User: The target is a bacterial SCP2 domain-containing protein: MADKAKLEKRLDIMVERLADVGPDIAEDWGGTILFKATDLNTGWMMKFAMDGTIESLEERMDEEAATSIMEADSDTLLGIFNGDINPMEARAKGSMRAEKALDPLALIMPACIGPVDL

The starting minibinder is: MKLEELLKKAEEYKDSPYAHELRVLFSFTPGFPGDDIAAALYALVIDKVDPDMTLEEATELLREAYEEVGVPVDDKYIKKAAKVLLIIIRQQ

Where do they meet?

Reply: The site is largely hydrophobic. Binder helix 2 runs across target I80, P87, M88, P110 and I113, and sets F28 among target M70, M96, A98, L102, L105 and A106. Binder helix 3 touches target M88, while helix 5 covers target V21, I25, L107 and P110. All structures and binding effects here are computed, not measured.

User: The starting design is the template, our running best. What does R23A+V84R do? Binder R23 rests on target M88, and binder V84 on target I25, L107 and P110.

Reply: Predicted affinity is much lower, so the template stays. No reliable binding arrangement emerges. A long, charged arginine may fit poorly in valine's hydrophobic spot, but shortening R23 could also contribute.

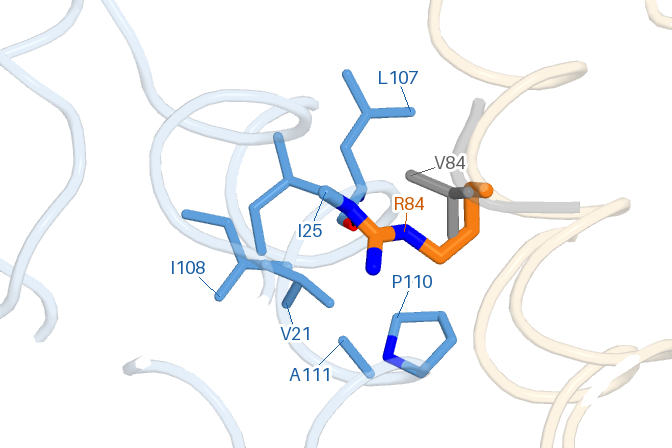
V84R near target I25, L107 and P110, with the old side chain gray, the new one orange and target residues blue. These views use one predicted model apiece and draw its polar contacts as dashes; the text counts only contacts that most of the models share.

User: What about E21P+I88V? Both original residues lie against target P110.

Reply: This candidate has higher predicted affinity and becomes the template. Both replacements still touch target P110. Binder V24 gains target M109, and binder S27 reaches target P87 and hydrogen-bonds to the M88 backbone, while binder D35 leaves M88. Compact, nonpolar side chains may let the helices settle closer, though neither mutation can be credited alone.

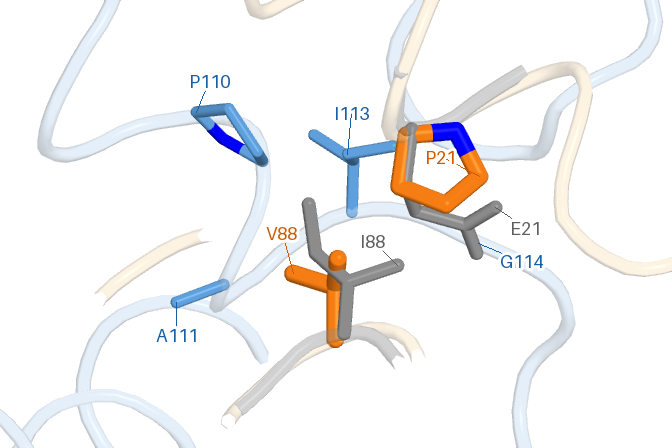
E21P+I88V beside target P110, A111 and I113.

User: Binder P21 now sits on target P110. How does P21R fare?

Reply: Predicted affinity falls sharply, and proline is kept. The arginine touches target P110 and I113, but binder R23 loses target N86, P87 and M88. A bulky, positive side chain here probably disturbs the seating of helix 2.

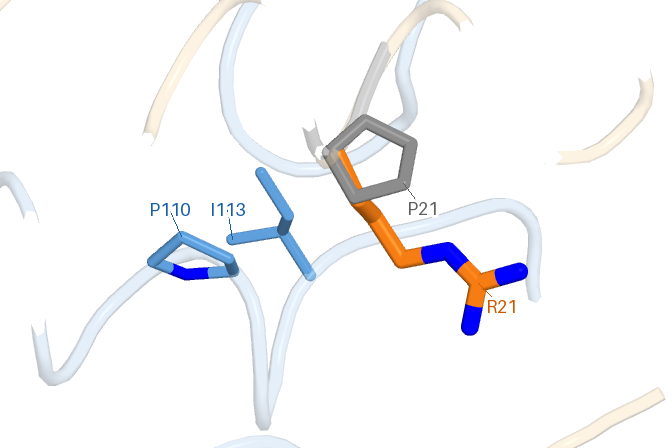
P21R with target P110 and I113.

User: Next is F32I+K83I. Binder F32 leans on target R91, and binder K83 just grazes target D24.

Reply: Predicted affinity is essentially unchanged, as is the template. Binder I32 has no consistent partner, while I83 packs against target D24. Elsewhere, binder D35 and I87 gain contacts, and R23 and S27 lose some. These changes may cancel, or both mutated positions may matter little.

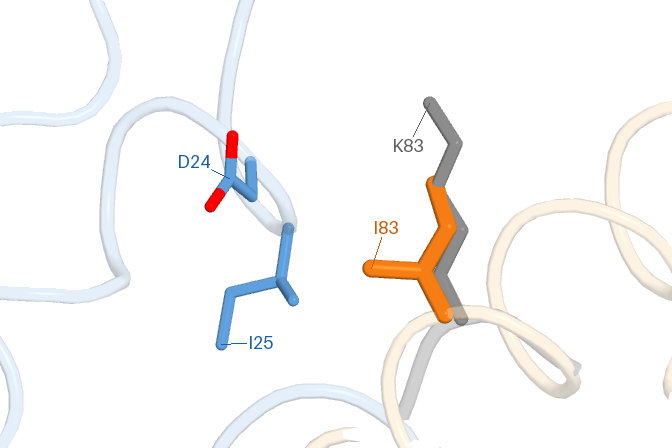
K83I next to target D24 and I25.

User: And R23L+V84E? Binder R23 lies along target N86, P87 and M88, and binder V84 covers target I25, L107 and P110.

Reply: The candidate is dropped, with far lower predicted affinity. Binder L23 retains only target M88. Binder E84 keeps valine's partners and hydrogen-bonds to the target A111 backbone, but binder H20 loses its bond to target I80. Burying a carboxylate in a hydrophobic patch may cost more than a hydrogen bond repays, although the mutations' shares cannot be separated here.

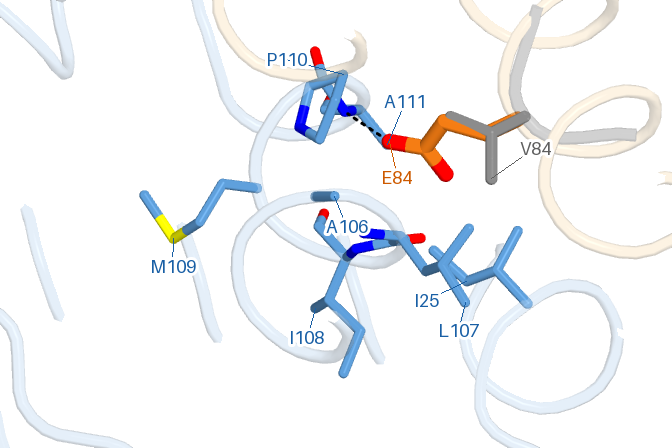
V84E among target I25, L107, P110 and A111.

User: Binder S27 touches target P87, hydrogen-bonds to the target M88 backbone and bonds to target R91 through its own backbone. What happens with S27T?

Reply: Predicted affinity is higher, and T27 joins the template. Threonine preserves those interactions and also packs against target M88. Its extra methyl group probably fills a little space without giving up the hydroxyl.

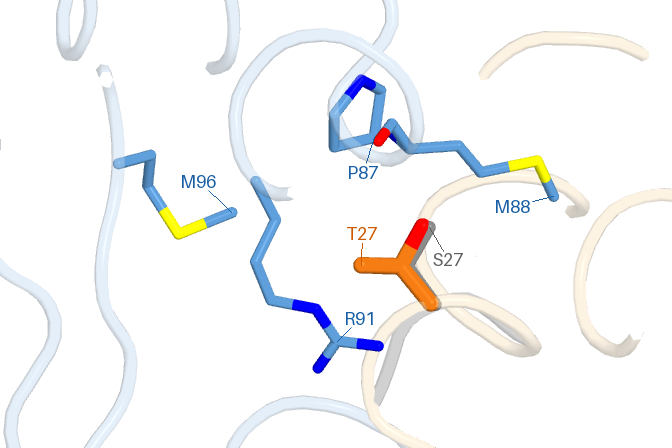
S27T with target P87, M88 and R91.

User: What of F28M? The ring sits among target M70, M96, A98, L105 and A106.

Reply: Much lower affinity is predicted, so F28 stays. Methionine touches target M88, L105 and A106 but misses M70, M96 and A98. The binder shifts, and its H20 loses target I80. Although hydrophobic, a slender, flexible chain apparently cannot fill this pocket as a broad, rigid ring does.

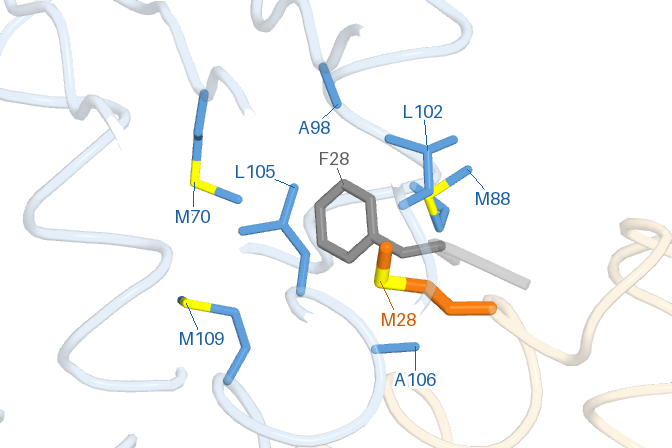
F28M amid target M70, M88, A98, L105 and A106.

User: Binder H20 hydrogen-bonds to the target I80 backbone and contacts target I80, G83, P87 and I113. How does H20Q compare?

Reply: Predicted affinity rises, making this the new template. Glutamine bonds to the backbones of both target I80 and I85 and still packs on G83 and I113. Binder F28 also picks up target L102. The flexible amide probably matches these exposed backbone groups better than the histidine ring.

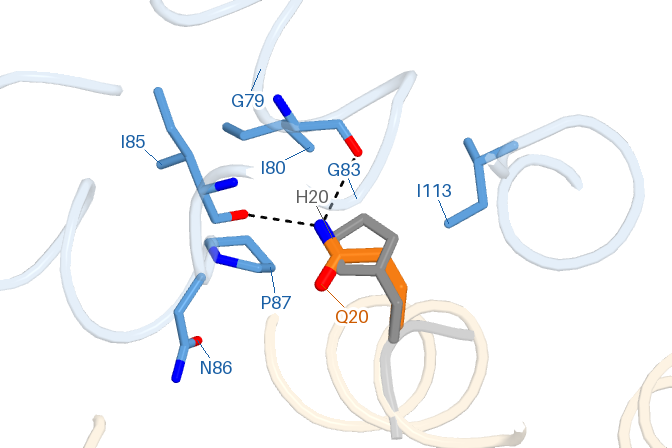
H20Q near target I80, G83, I85 and I113.

User: Then comes A39R+V71I. Binder A39 only brushes target M88, and binder V71 has no regular contact with the target.

Reply: Predicted affinity is far lower, and neither mutation is kept. Both positions remain marginal to the interface, yet binder Q20 loses its hydrogen bonds and binder P21 leaves target P110. The local contacts do not explain this; the larger side chains might disturb the binder's own packing.

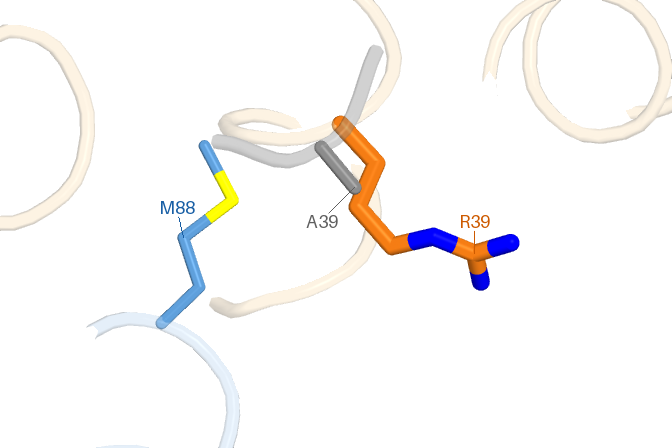
A39R beside target M88.

User: Binder K80 lies against target L107. What does K80M do?

Reply: It lowers predicted affinity greatly, so lysine remains. Methionine still touches target L107, but the binder moves, losing its Q20 hydrogen bonds and its P21 contact with target P110. Lysine may suit this spot by offering a nonpolar stem and a water-friendly tip, though the contacts leave the cause unclear.

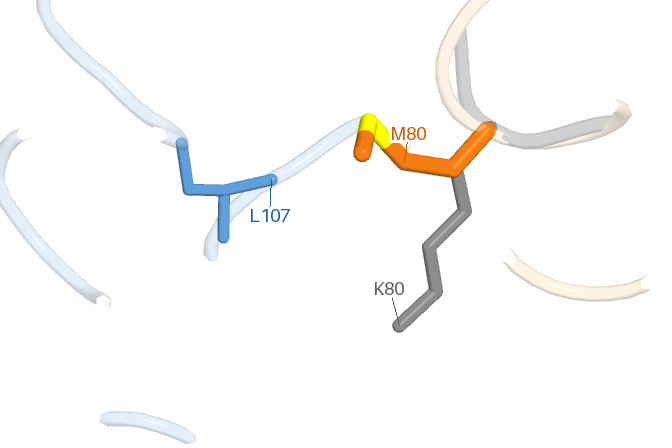
K80M by target L107, with the old binder laid onto the new pose.

User: How about A38T+Y77F? Binder A38 touches target M88, and binder Y77 touches target D103 and L107.

Reply: With lower predicted affinity, this candidate leaves the template in place. Both replacements keep their partners, and binder F77 adds target A106, so lost contacts are not the explanation. Threonine may suit the helix less than alanine, or tyrosine's hydroxyl may be useful near target D103.

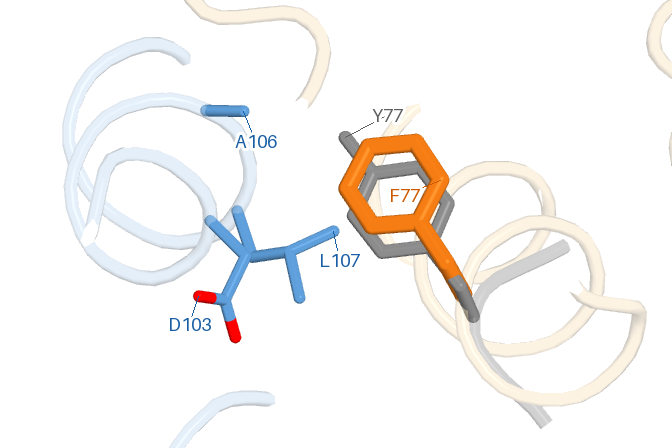
Y77F with target D103, A106 and L107.

User: Binder V24 nestles against target M109, P110 and I113. What follows from V24A?

Reply: Predicted affinity is about the same, and the template keeps valine. Alanine only skims that surface, but binder P21 gains target I113, and binder Q20 trades its backbone bond with target I80 for one with G83. Small adjustments by neighbors may make up for the lost bulk.

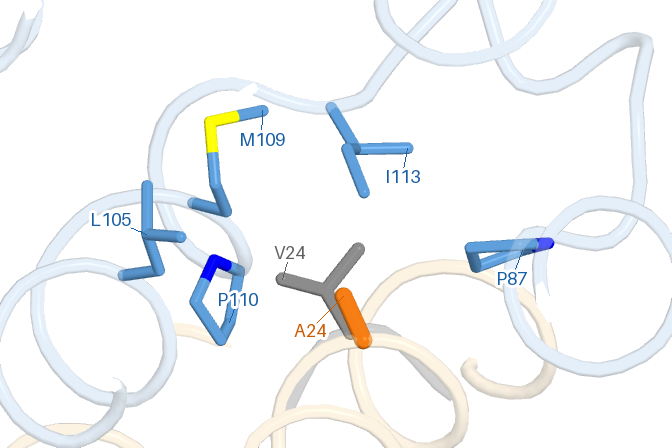
V24A facing target P87, M109, P110 and I113.

User: What about R23L alone, given that arginine spans target N86, P87 and M88?

Reply: Predicted affinity is lower, so R23 is retained. Leucine touches the same residues, leaving no obvious explanation in the contacts. Arginine's long chain and polar end may better suit this partly polar edge. The result suggests that R23L contributes to the drop seen with R23L+V84E.

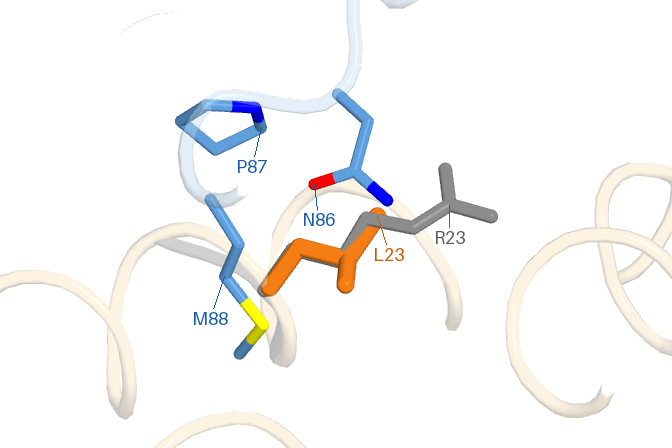
R23L along target N86, P87 and M88.

User: Consider V24A+D35E. Binder V24 contacts target M109, P110 and I113, while binder D35 touches target M88 and A92 and forms a salt bridge with R91.

Reply: This pair gives lower predicted affinity and is set aside. Alanine again makes only glancing contact. Binder E35 keeps target M88 and A92, but loses the salt bridge and approaches target E89. Since V24A alone is neutral, D35E is the likely cause: the longer side chain seems to carry its charge past a favorable partner toward a repelling one.

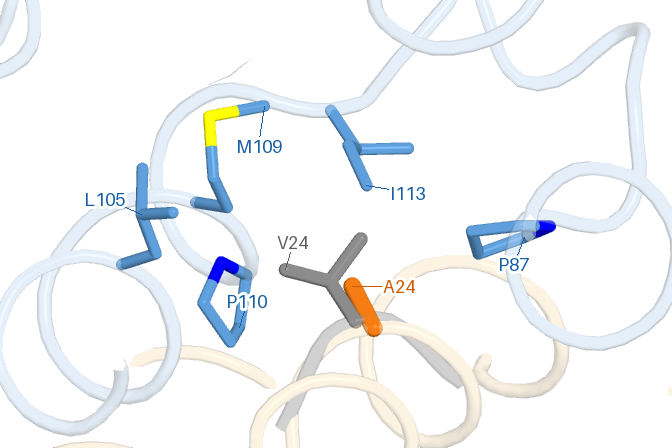
V24A near target P87, M109, P110 and I113.

User: Binder L25 lightly brushes target A106, L107 and P110. How does L25E fare?

Reply: Predicted affinity drops, and leucine stays. Glutamate only grazes target A106 and P110. Even with so little direct contact, a charge without a partner may be unwelcome beside this nonpolar surface, or leucine may support the binder's fold.

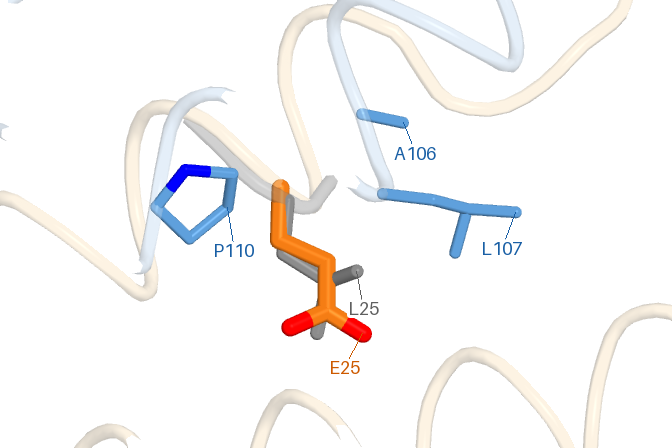
L25E beside target A106, L107 and P110.

User: And Q20R+V88I? Binder Q20 bonds to the target I80 and I85 backbones and touches G83 and I113. Binder V88 rests on target P110 and A111.

Reply: Predicted affinity is much lower, and the template stands. There is no dependable model of the complex to read contacts from. Isoleucine is already accommodated at position 88 in the starting design, so suspicion falls on arginine being too long for glutamine's niche, but this pair cannot prove it.

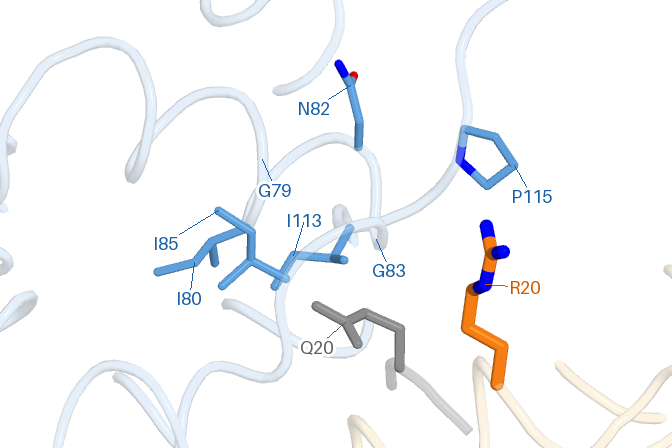
Q20R near target I80, G83, I85 and I113.

User: What does Q20L do at that same position, where glutamine bonds to the target I80 and I85 backbones?

Reply: The prediction is far lower affinity, so glutamine is kept. Leucine touches only target G83, and binder R23 loses target N86, P87 and M88. Leucine's side chain cannot hydrogen-bond, which probably removes an anchor for helix 2.

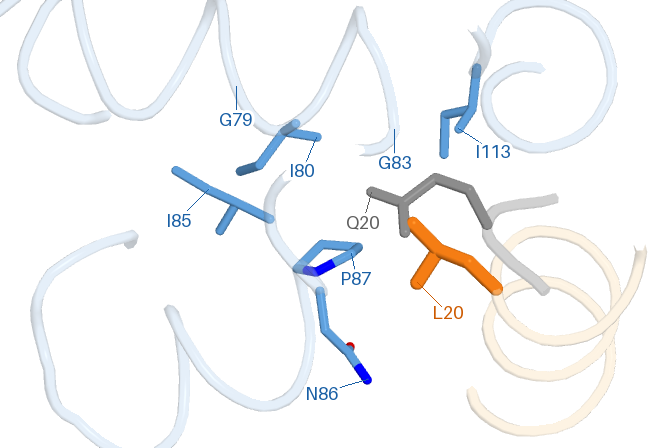
Q20L among target I80, G83, I85 and I113.

User: Which design is best overall?

Reply: The one carrying H20Q+E21P+S27T+I88V, which has a confidently modelled interface and much higher predicted affinity than the start: MKLEELLKKAEEYKDSPYAQPLRVLFTFTPGFPGDDIAAALYALVIDKVDPDMTLEEATELLREAYEEVGVPVDDKYIKKAAKVLLIVIRQQ

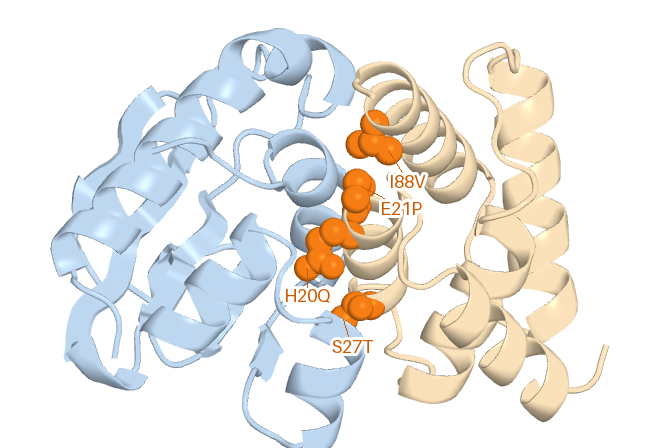
The final complex, with the target pale blue, the binder pale orange and side chains that differ from the start as orange spheres.

User: So what does this target want from a binder?

Reply: The predictions favor a well-fitted helix 2. Binder F28 supplies an aromatic ring for the pocket around target M70, M96 and A98. Q20 offers a modestly sized polar group to the target I80 and I85 backbones, and T27 combines a hydroxyl with close packing at target P87 and M88. Around target P110, they favor compact, nonpolar residues: binder P21, V84 and V88, with valine or alanine at 24. At the edges, they favor binder R23 along target N86 to M88, K80 on target L107, and a short acid at 35 to pair with target R91.

They disfavor methionine at binder positions 28 and 80, leucine at 20 and 23, arginine at 21 and glutamate at 25. Judging from paired mutations, a charge at 84, arginine at 20 and a longer acid at 35 are probably best avoided too. On this largely hydrophobic site, the predictions reward matching shape and well-placed polar groups more than hydrophobicity alone.